# Mutations in a minibinder against an unannotated Actinomycetota protein

The target is an unannotated protein from Actinomycetota, possibly a single domain of it.

Target sequence: MSTDEVYGSIESGSFTEESPLEPSSPYSATKTGADLLVQSYSRTFGLETVICRGSNNYGPYQYPEKLIPLMILNAIHGDPLPVYGDGQQVRNWLHVSDFCAGIGHVLAHGASGEVYNVGGPDECVNLEVVERIIALTGADKSLLTYVDDRPGHDRRYSLGSEKVKALGWEAKVRFEEGLAETVAWYQENAWWWEPIRSGDYREYYERQYGSSLG

Starting binder: MTFSGKDLEILRTFLLEIFSEFDENVRVDVHTARAPDKEGELRNYLMIVISDKDGNAEVFIANIS

Co-folded model of the target and the binder:
């Protein structure tokens, strides 16, 4: 079974830092292992630690397999724009600059040992996001193609931000403006995403440079 | 406290191997960063970013100043 987000699906309201994670899931087990490794380093060196969780980040430098960059690049290339199921899935999108600002805010004002969810201010239906991308790129509407939904695809995922807002952070980028900026960025920056769209180049890059970058 | 490039790569590879068992599209980035605190003093951080193709991101941050 595939789980898209750590909290799962929610019909109304938004996830908080107190919302349960998927119990007994392989993701929960591996997350626990990673937490223990980080804690071991923290205990050994007496480190202050914090966790920031984001979901549905968009903007420059997002990998092409994610919804927004995938649709932008397919629209640019005249390729089909695959929409899962009826396209009525809902997500709250967070511009990557606001996520980075949230992290910075947590580092300056947050409490050690705490988790801070950083969620976007705008909920959008996935089909509406695709329709906006078509309009922004000038792509042919006939590229829109409905495909069978993914197993376990969350109908609605919404990540709240009340804890980080209490520290004084708030998102500054509205989705409409942020999406337009993101489309323009991908149109102007093929140098960044073209190698990543090639799976062979990406595997080569990870193998050759992953151990020597530092 | 400092982390060598080898230390960062060991951690990145270990986490990637663990998470890739459950999501082949997971990405792990491990690096250090400097950022000011609220008094303007630069602090050093170890940052571990675990993200996937579905837009989930989890950032583990430790003050290593």
């Amino acid at each position: 079974m595939s789980t898209d987000e750590v909290y799962g699906s929610i019909e109304s309201g938004s996830f908080t830092e107190e919302s349960p994670l998927e119990p007994s899931s392989p993701y929960s087990a591996t997350k626990t292992g990673a937490d223990l490794l980080v804690q071991s380093y923290s205990r050994t060196f007496g480190l202050e630690t914090v966790i920031c969780r984001g979901s549905n980040n968009y903007g420059p430098y997002q990998y092409p397999e994610k919804l927004i960059p995938l649709m932008i690049l397919n629209a640019i290339h005249g390729d089909p724009l695959p929409v899962y199921g009826d396209g009525q899935q809902v997500r709250n999108w967070l511009h990557v600059s606001d996520f980075c600002a949230g992290i910075g805010h947590v580092l300056a004002h947050g409490a050690s040992g705490e988790v801070y969810n950083v969620g976007g201010p705008d909920e959008c239906v996935n089909l509406e996001v695709v329709e906006r991308i078509i309009a922004l790129t000038g792509a042919d509407k006939s590229l829109l193609t409905y495909v069978d939904d993914r197993p376990g695809h969350d109908r609605r995922y919404s990540l709240g931000s009340e804890k980080v807002k209490a520290l004084g952070w708030e998102a500054k980028v509205r989705f409409e403006e942020g999406l337009a900026e993101t489309v323009a960025w991908y149109q102007e920056n093929a140098w960044w995403w073209e190698p990543i769209r090639s799976g062979d180049y990406r595997e080569y890059y990870e193998r050759q440079y992953g151990s020597s970058l530092g | 406290m400092t982390f060598s490039g080898k230390d960062l790569e060991i951690l990145r590879t270990f986490l990637l191997e663990i998470f890739s068992e459950f999501d082949e599209n997971v990405r792990v980035d491990v690096h250090t960063a400097r950022a000011p605190d609220k008094e303007g003093e630069l602090r050093n951080y170890l940052m571990i970013v675990i993200s996937d193709k579905d837009g989930n991101a989890e950032v583990f941050i430790a003050n290593i100043s």

All structures and outcomes below are computational predictions, and none has been checked by experiment.

## F60→H

F60, in the binder's third strand, rests against target D35, V38 and I51. Histidine is predicted to be tolerated, with no clear gain, so the starting design remains the incumbent, the best design so far. H60 keeps these contacts, adds target A34 and hydrogen-bonds to the D35 backbone, suggesting that a polar ring can also fit.

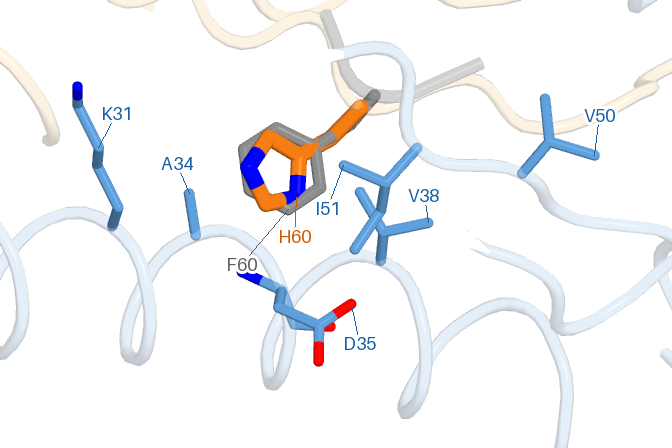
F60→H (old side chain gray, new orange) beside target D35, V38 and I51 (blue). The close-ups each come from a single predicted structure, whose polar contacts are dashed; only those that persist from model to model count as bonds in the text.

## E9→Y + V59→M

Helical E9 makes no lasting target contact, while V59 pairs with the target's C52 backbone and touches its F99 and I103. Predicted affinity falls sharply. Y9 stays unengaged and M59 loses F99. Methionine may fit less well than compact, strand-favoring valine, though its effect is not isolated.

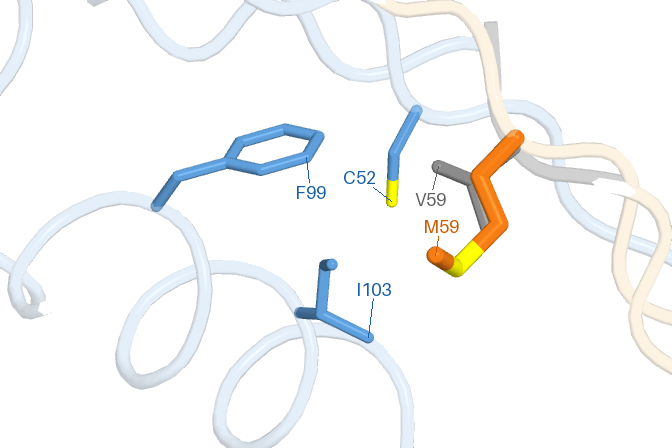
V59→M with target C52, F99 and I103.

## R12→H + Y45→K + F60→L

Helical R12 lacks a steady partner, Y45 in the second strand touches target L107, and F60 covers target V38 and I51. The combination is predicted to be severely damaging. No reliable binding arrangement emerges, so contacts cannot explain the result.

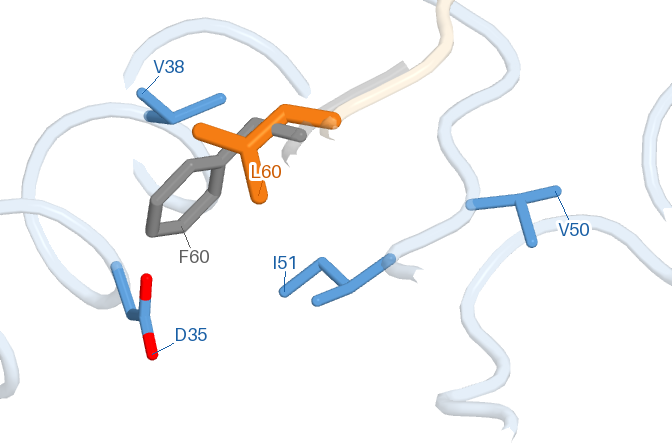
F60→L with target D35, V38 and I51.

## M1→W + F60→L + N63→K

Terminal M1 has no stable contact, F60 spans target D35, V38 and I51, and N63 pairs with the target's E48 backbone. This variant comes out behind in the prediction. W1 reaches target F45 and K63 forms a salt bridge with E48, but L60 loses D35. Reduced coverage at 60 may outweigh the additions.

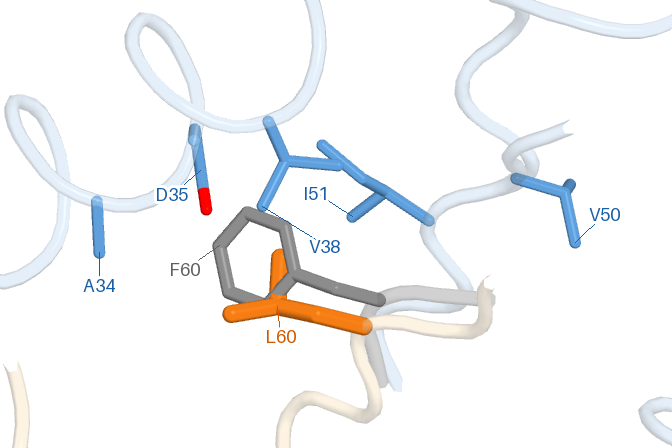
F60→L with target A34, D35, V38 and I51.

## A57→P

A57, early in the third strand, bonds to the target's G54 backbone and touches its F99. Proline is predicted to be advantageous, and this variant becomes the incumbent. P57 retains both interactions and adds packing against target G54 and N57. Its ring probably fills space and stiffens the strand's entry.

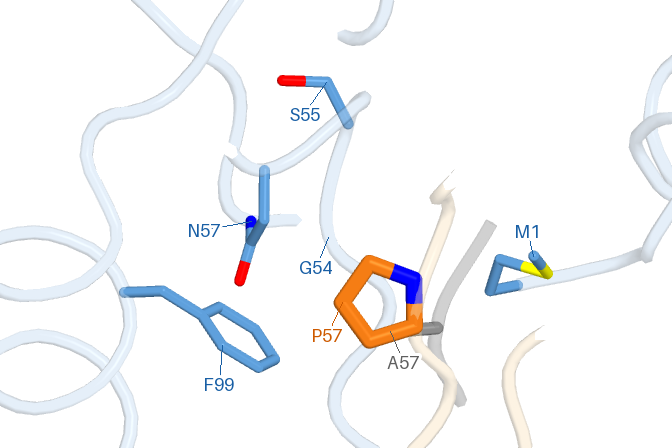
A57→P with target G54, N57 and F99.

## E58→W

Third-strand E58 lies against target K31, I51 and R53, forming a salt bridge with R53. Predicted affinity falls. Tryptophan reaches target V6 and D35 but gives up I51 and the bridge; bulk seems a poor substitute for charge here.

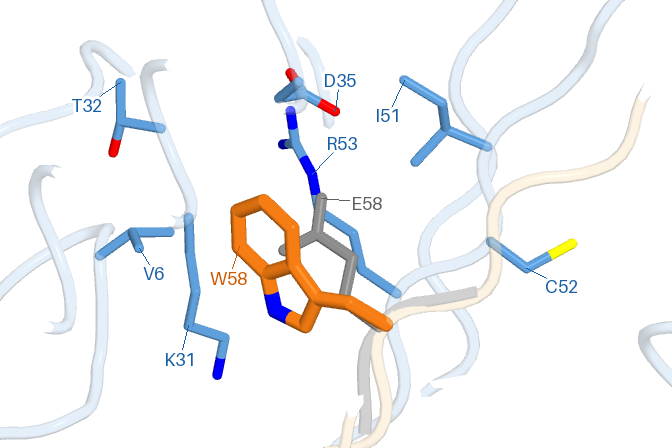
E58→W with target V6, K31, D35, I51 and R53.

## F19→Y + F22→E + N56→R

In the binder's helix, F19 touches target Y27, T30 and K31, and F22 touches target P26 and Y27. Third-strand N56 contacts target E5, S55 and N56. The variant comes out ahead in the prediction and is the new incumbent. Y19 now meets target K31 and A34, and E22 meets P26 and T30. R56 lies against target Y157 and forms a salt bridge with D154, a plausible but unisolated contribution.

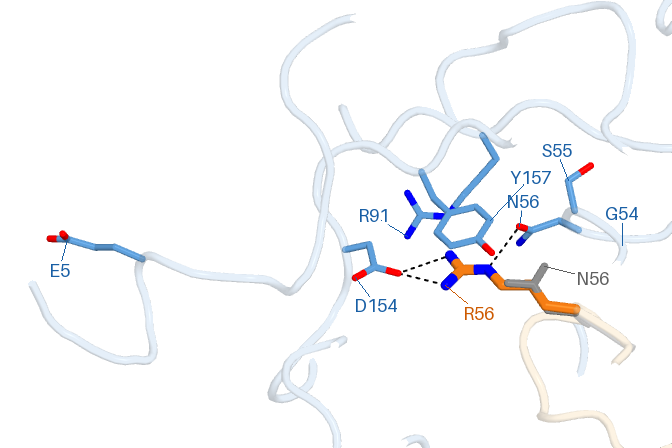
N56→R with target N56, R91, D154 and Y157.

## N25→T + I64→M

Loop residue N25 only grazes target Y204, and I64, near the terminus, has no steady partner. The pair is predicted to be damaging. T25 contacts target E65 and Y204 while M64 remains free, which leaves the decline unexplained.

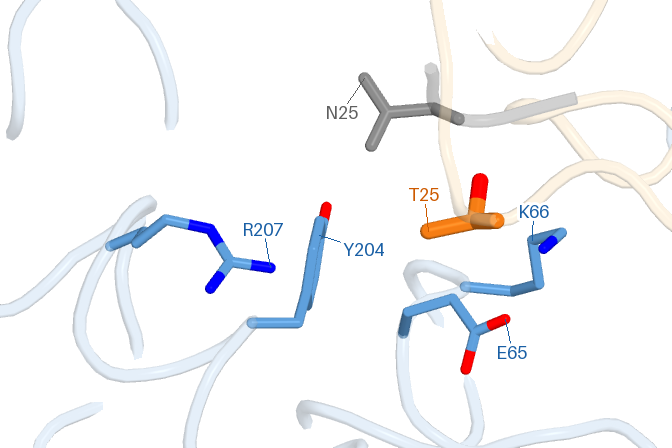
N25→T with target E65 and Y204.

## Y19→F + R56→N

These reversions replace Y19, which touches target K31 and A34, and R56, which pairs with target D154. Predicted affinity falls. F19 returns to target Y27, T30 and K31; N56 makes backbone hydrogen bonds but no salt bridge. Since binder E22 is retained, Y19, R56 or both appear to contribute in their own right.

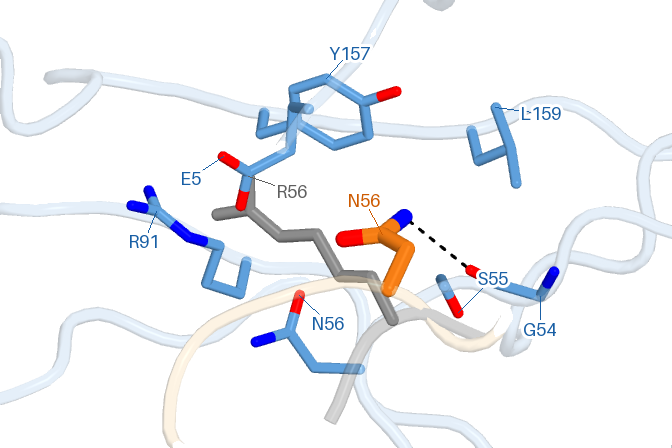
R56→N with target E5, G54, S55 and Y157.

## E22→S + E58→Q

E22 touches target P26 and T30, and E58 now forms salt bridges with both target K31 and R53. The prediction puts this variant behind. S22 contacts only target Y27, while Q58 hydrogen-bonds to R53 but loses both bridges. This again suggests a need for charge at 58, although the serine may share responsibility.

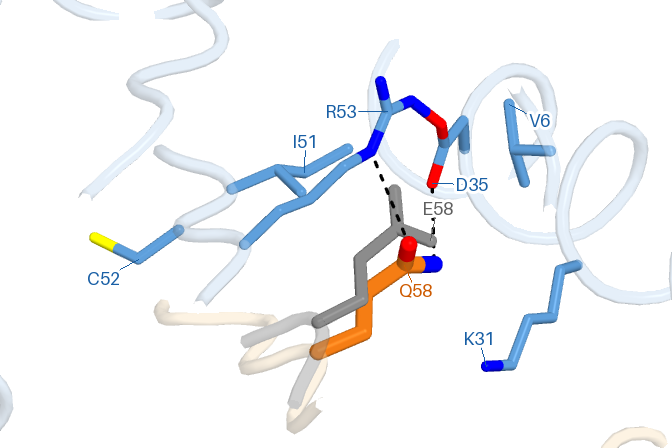
E58→Q with target K31, I51 and R53.

## E58→V + F60→V

E58 pairs with target K31 and R53, and F60 covers target D35, V38 and I51. Two valines are predicted to be damaging. The binder shifts, leaving V58 touching only target R53 and V60 only target A34. Valine suits strands, but probably lacks the charge and reach needed here.

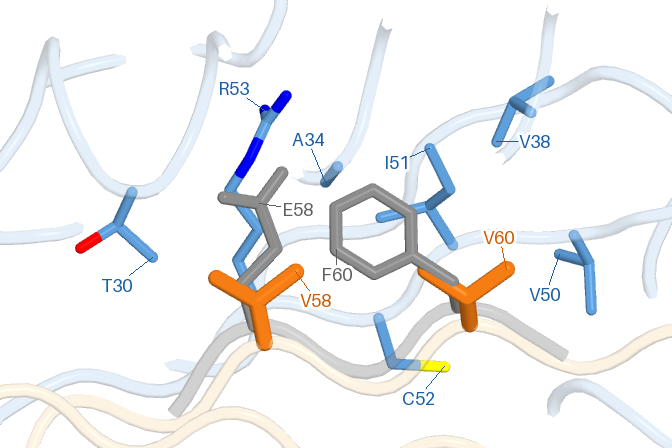
E58→V + F60→V with target A34, V38, I51 and R53.

## A35→V + M47→Y + I61→T

A35 (first strand) and M47 (second) brush target L107 and I103, respectively; I61 (third) pairs with the target's V50 backbone and touches V50 and L107. The variant comes out behind in the prediction. V35 has no lasting contact, Y47 meets target L107, and T61 keeps its partners while adding a hydrogen bond. Polar groups may suit this hydrophobic patch poorly, but the mutations cannot be separated.

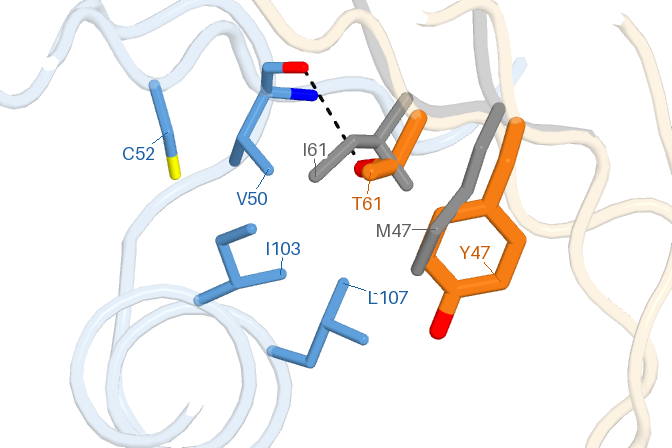
I61→T + M47→Y with target V50, I103 and L107.

## Y45→F

Y45 rests on target L107 from the second strand. Removing its hydroxyl lowers predicted affinity. F45 touches the same residue, so the contacts do not reveal why tyrosine is preferred.

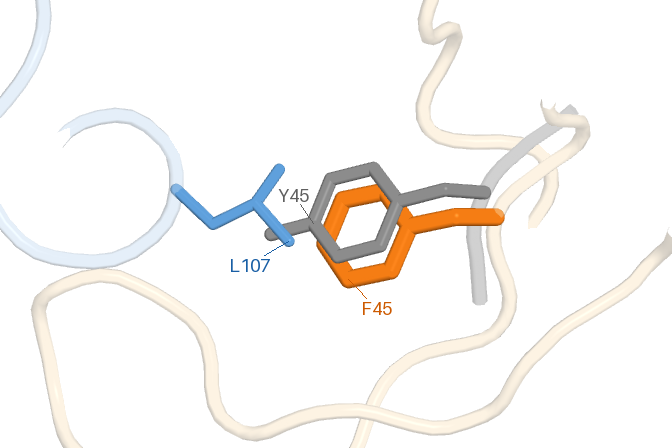
Y45→F with target L107.

## S51→E + D54→E

Second-strand S51 has no steady contact, while D54, in the following loop, bonds through its backbone to target N56 and pairs with target R150. Predicted affinity rises, making this the incumbent. E51 forms a salt bridge with target K66; E54 keeps R150, adds target R91 and gains another hydrogen bond to N56. Glutamate's length probably brings these basic residues within reach, though neither mutation is tested alone.

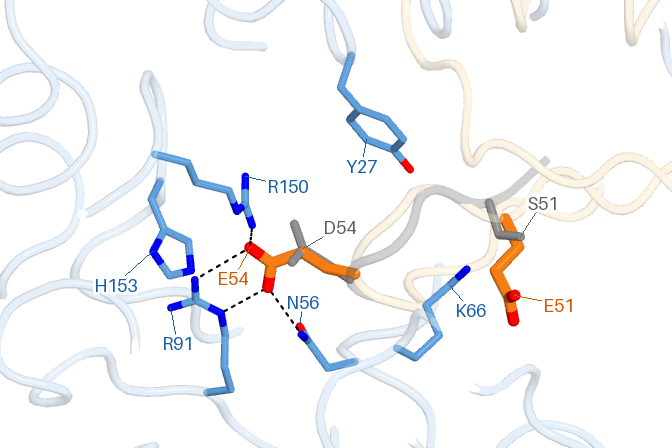
D54→E + S51→E with target N56, K66, R91 and R150.

## R12→K + E24→D

Neither helical R12 nor loop residue E24 engages the target steadily. These conservative mutations are predicted to be damaging. The replacements also make no lasting contact, but binder E51 loses its bridge to target K66 and binder E22 leaves target P26, hinting at an indirect effect.

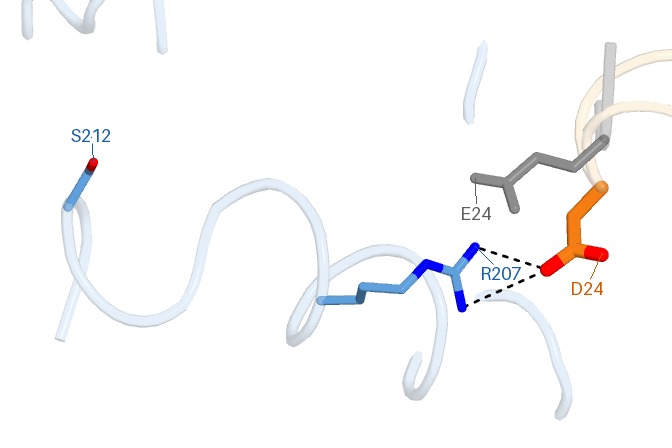
E24→D with target R207 and S212.

## What the target asks of a binder

The best design carries F19→Y + F22→E + S51→E + D54→E + N56→R + A57→P. It comes out far ahead of the start in the prediction, with a confidently modelled interface.

Final binder: MTFSGKDLEILRTFLLEIYSEEDENVRVDVHTARAPDKEGELRNYLMIVIEDKEGRPEVFIANIS

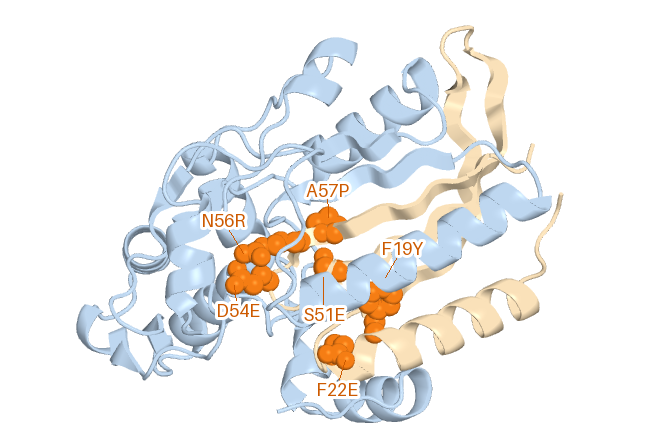
The final complex, with the target pale blue, the binder pale orange and mutated side chains as orange spheres.

The predictions favor a binder strand whose positions 57, 59, 61 and 63 pair with the backbone of target G54, C52, V50 and E48. Along it, they favor proline at 57 and a ring at 60 over target V38 and I51. Less certainly, they favor branched hydrophobic residues at 59 and 61, facing target F99 and L107. Binder Y45 supports that patch, while helical Y19 and E22 cover the target helix from P26 to A34.

They also favor complementary charges: binder E58 for target K31 and R53, E51 for target K66, E54 for target R91 and R150, and R56 for target D154, the last three supported only in combinations. The changes to avoid, by these predictions, are neutralizing position 58, removing the hydroxyl at 45 and, probably, placing an aliphatic residue at 60.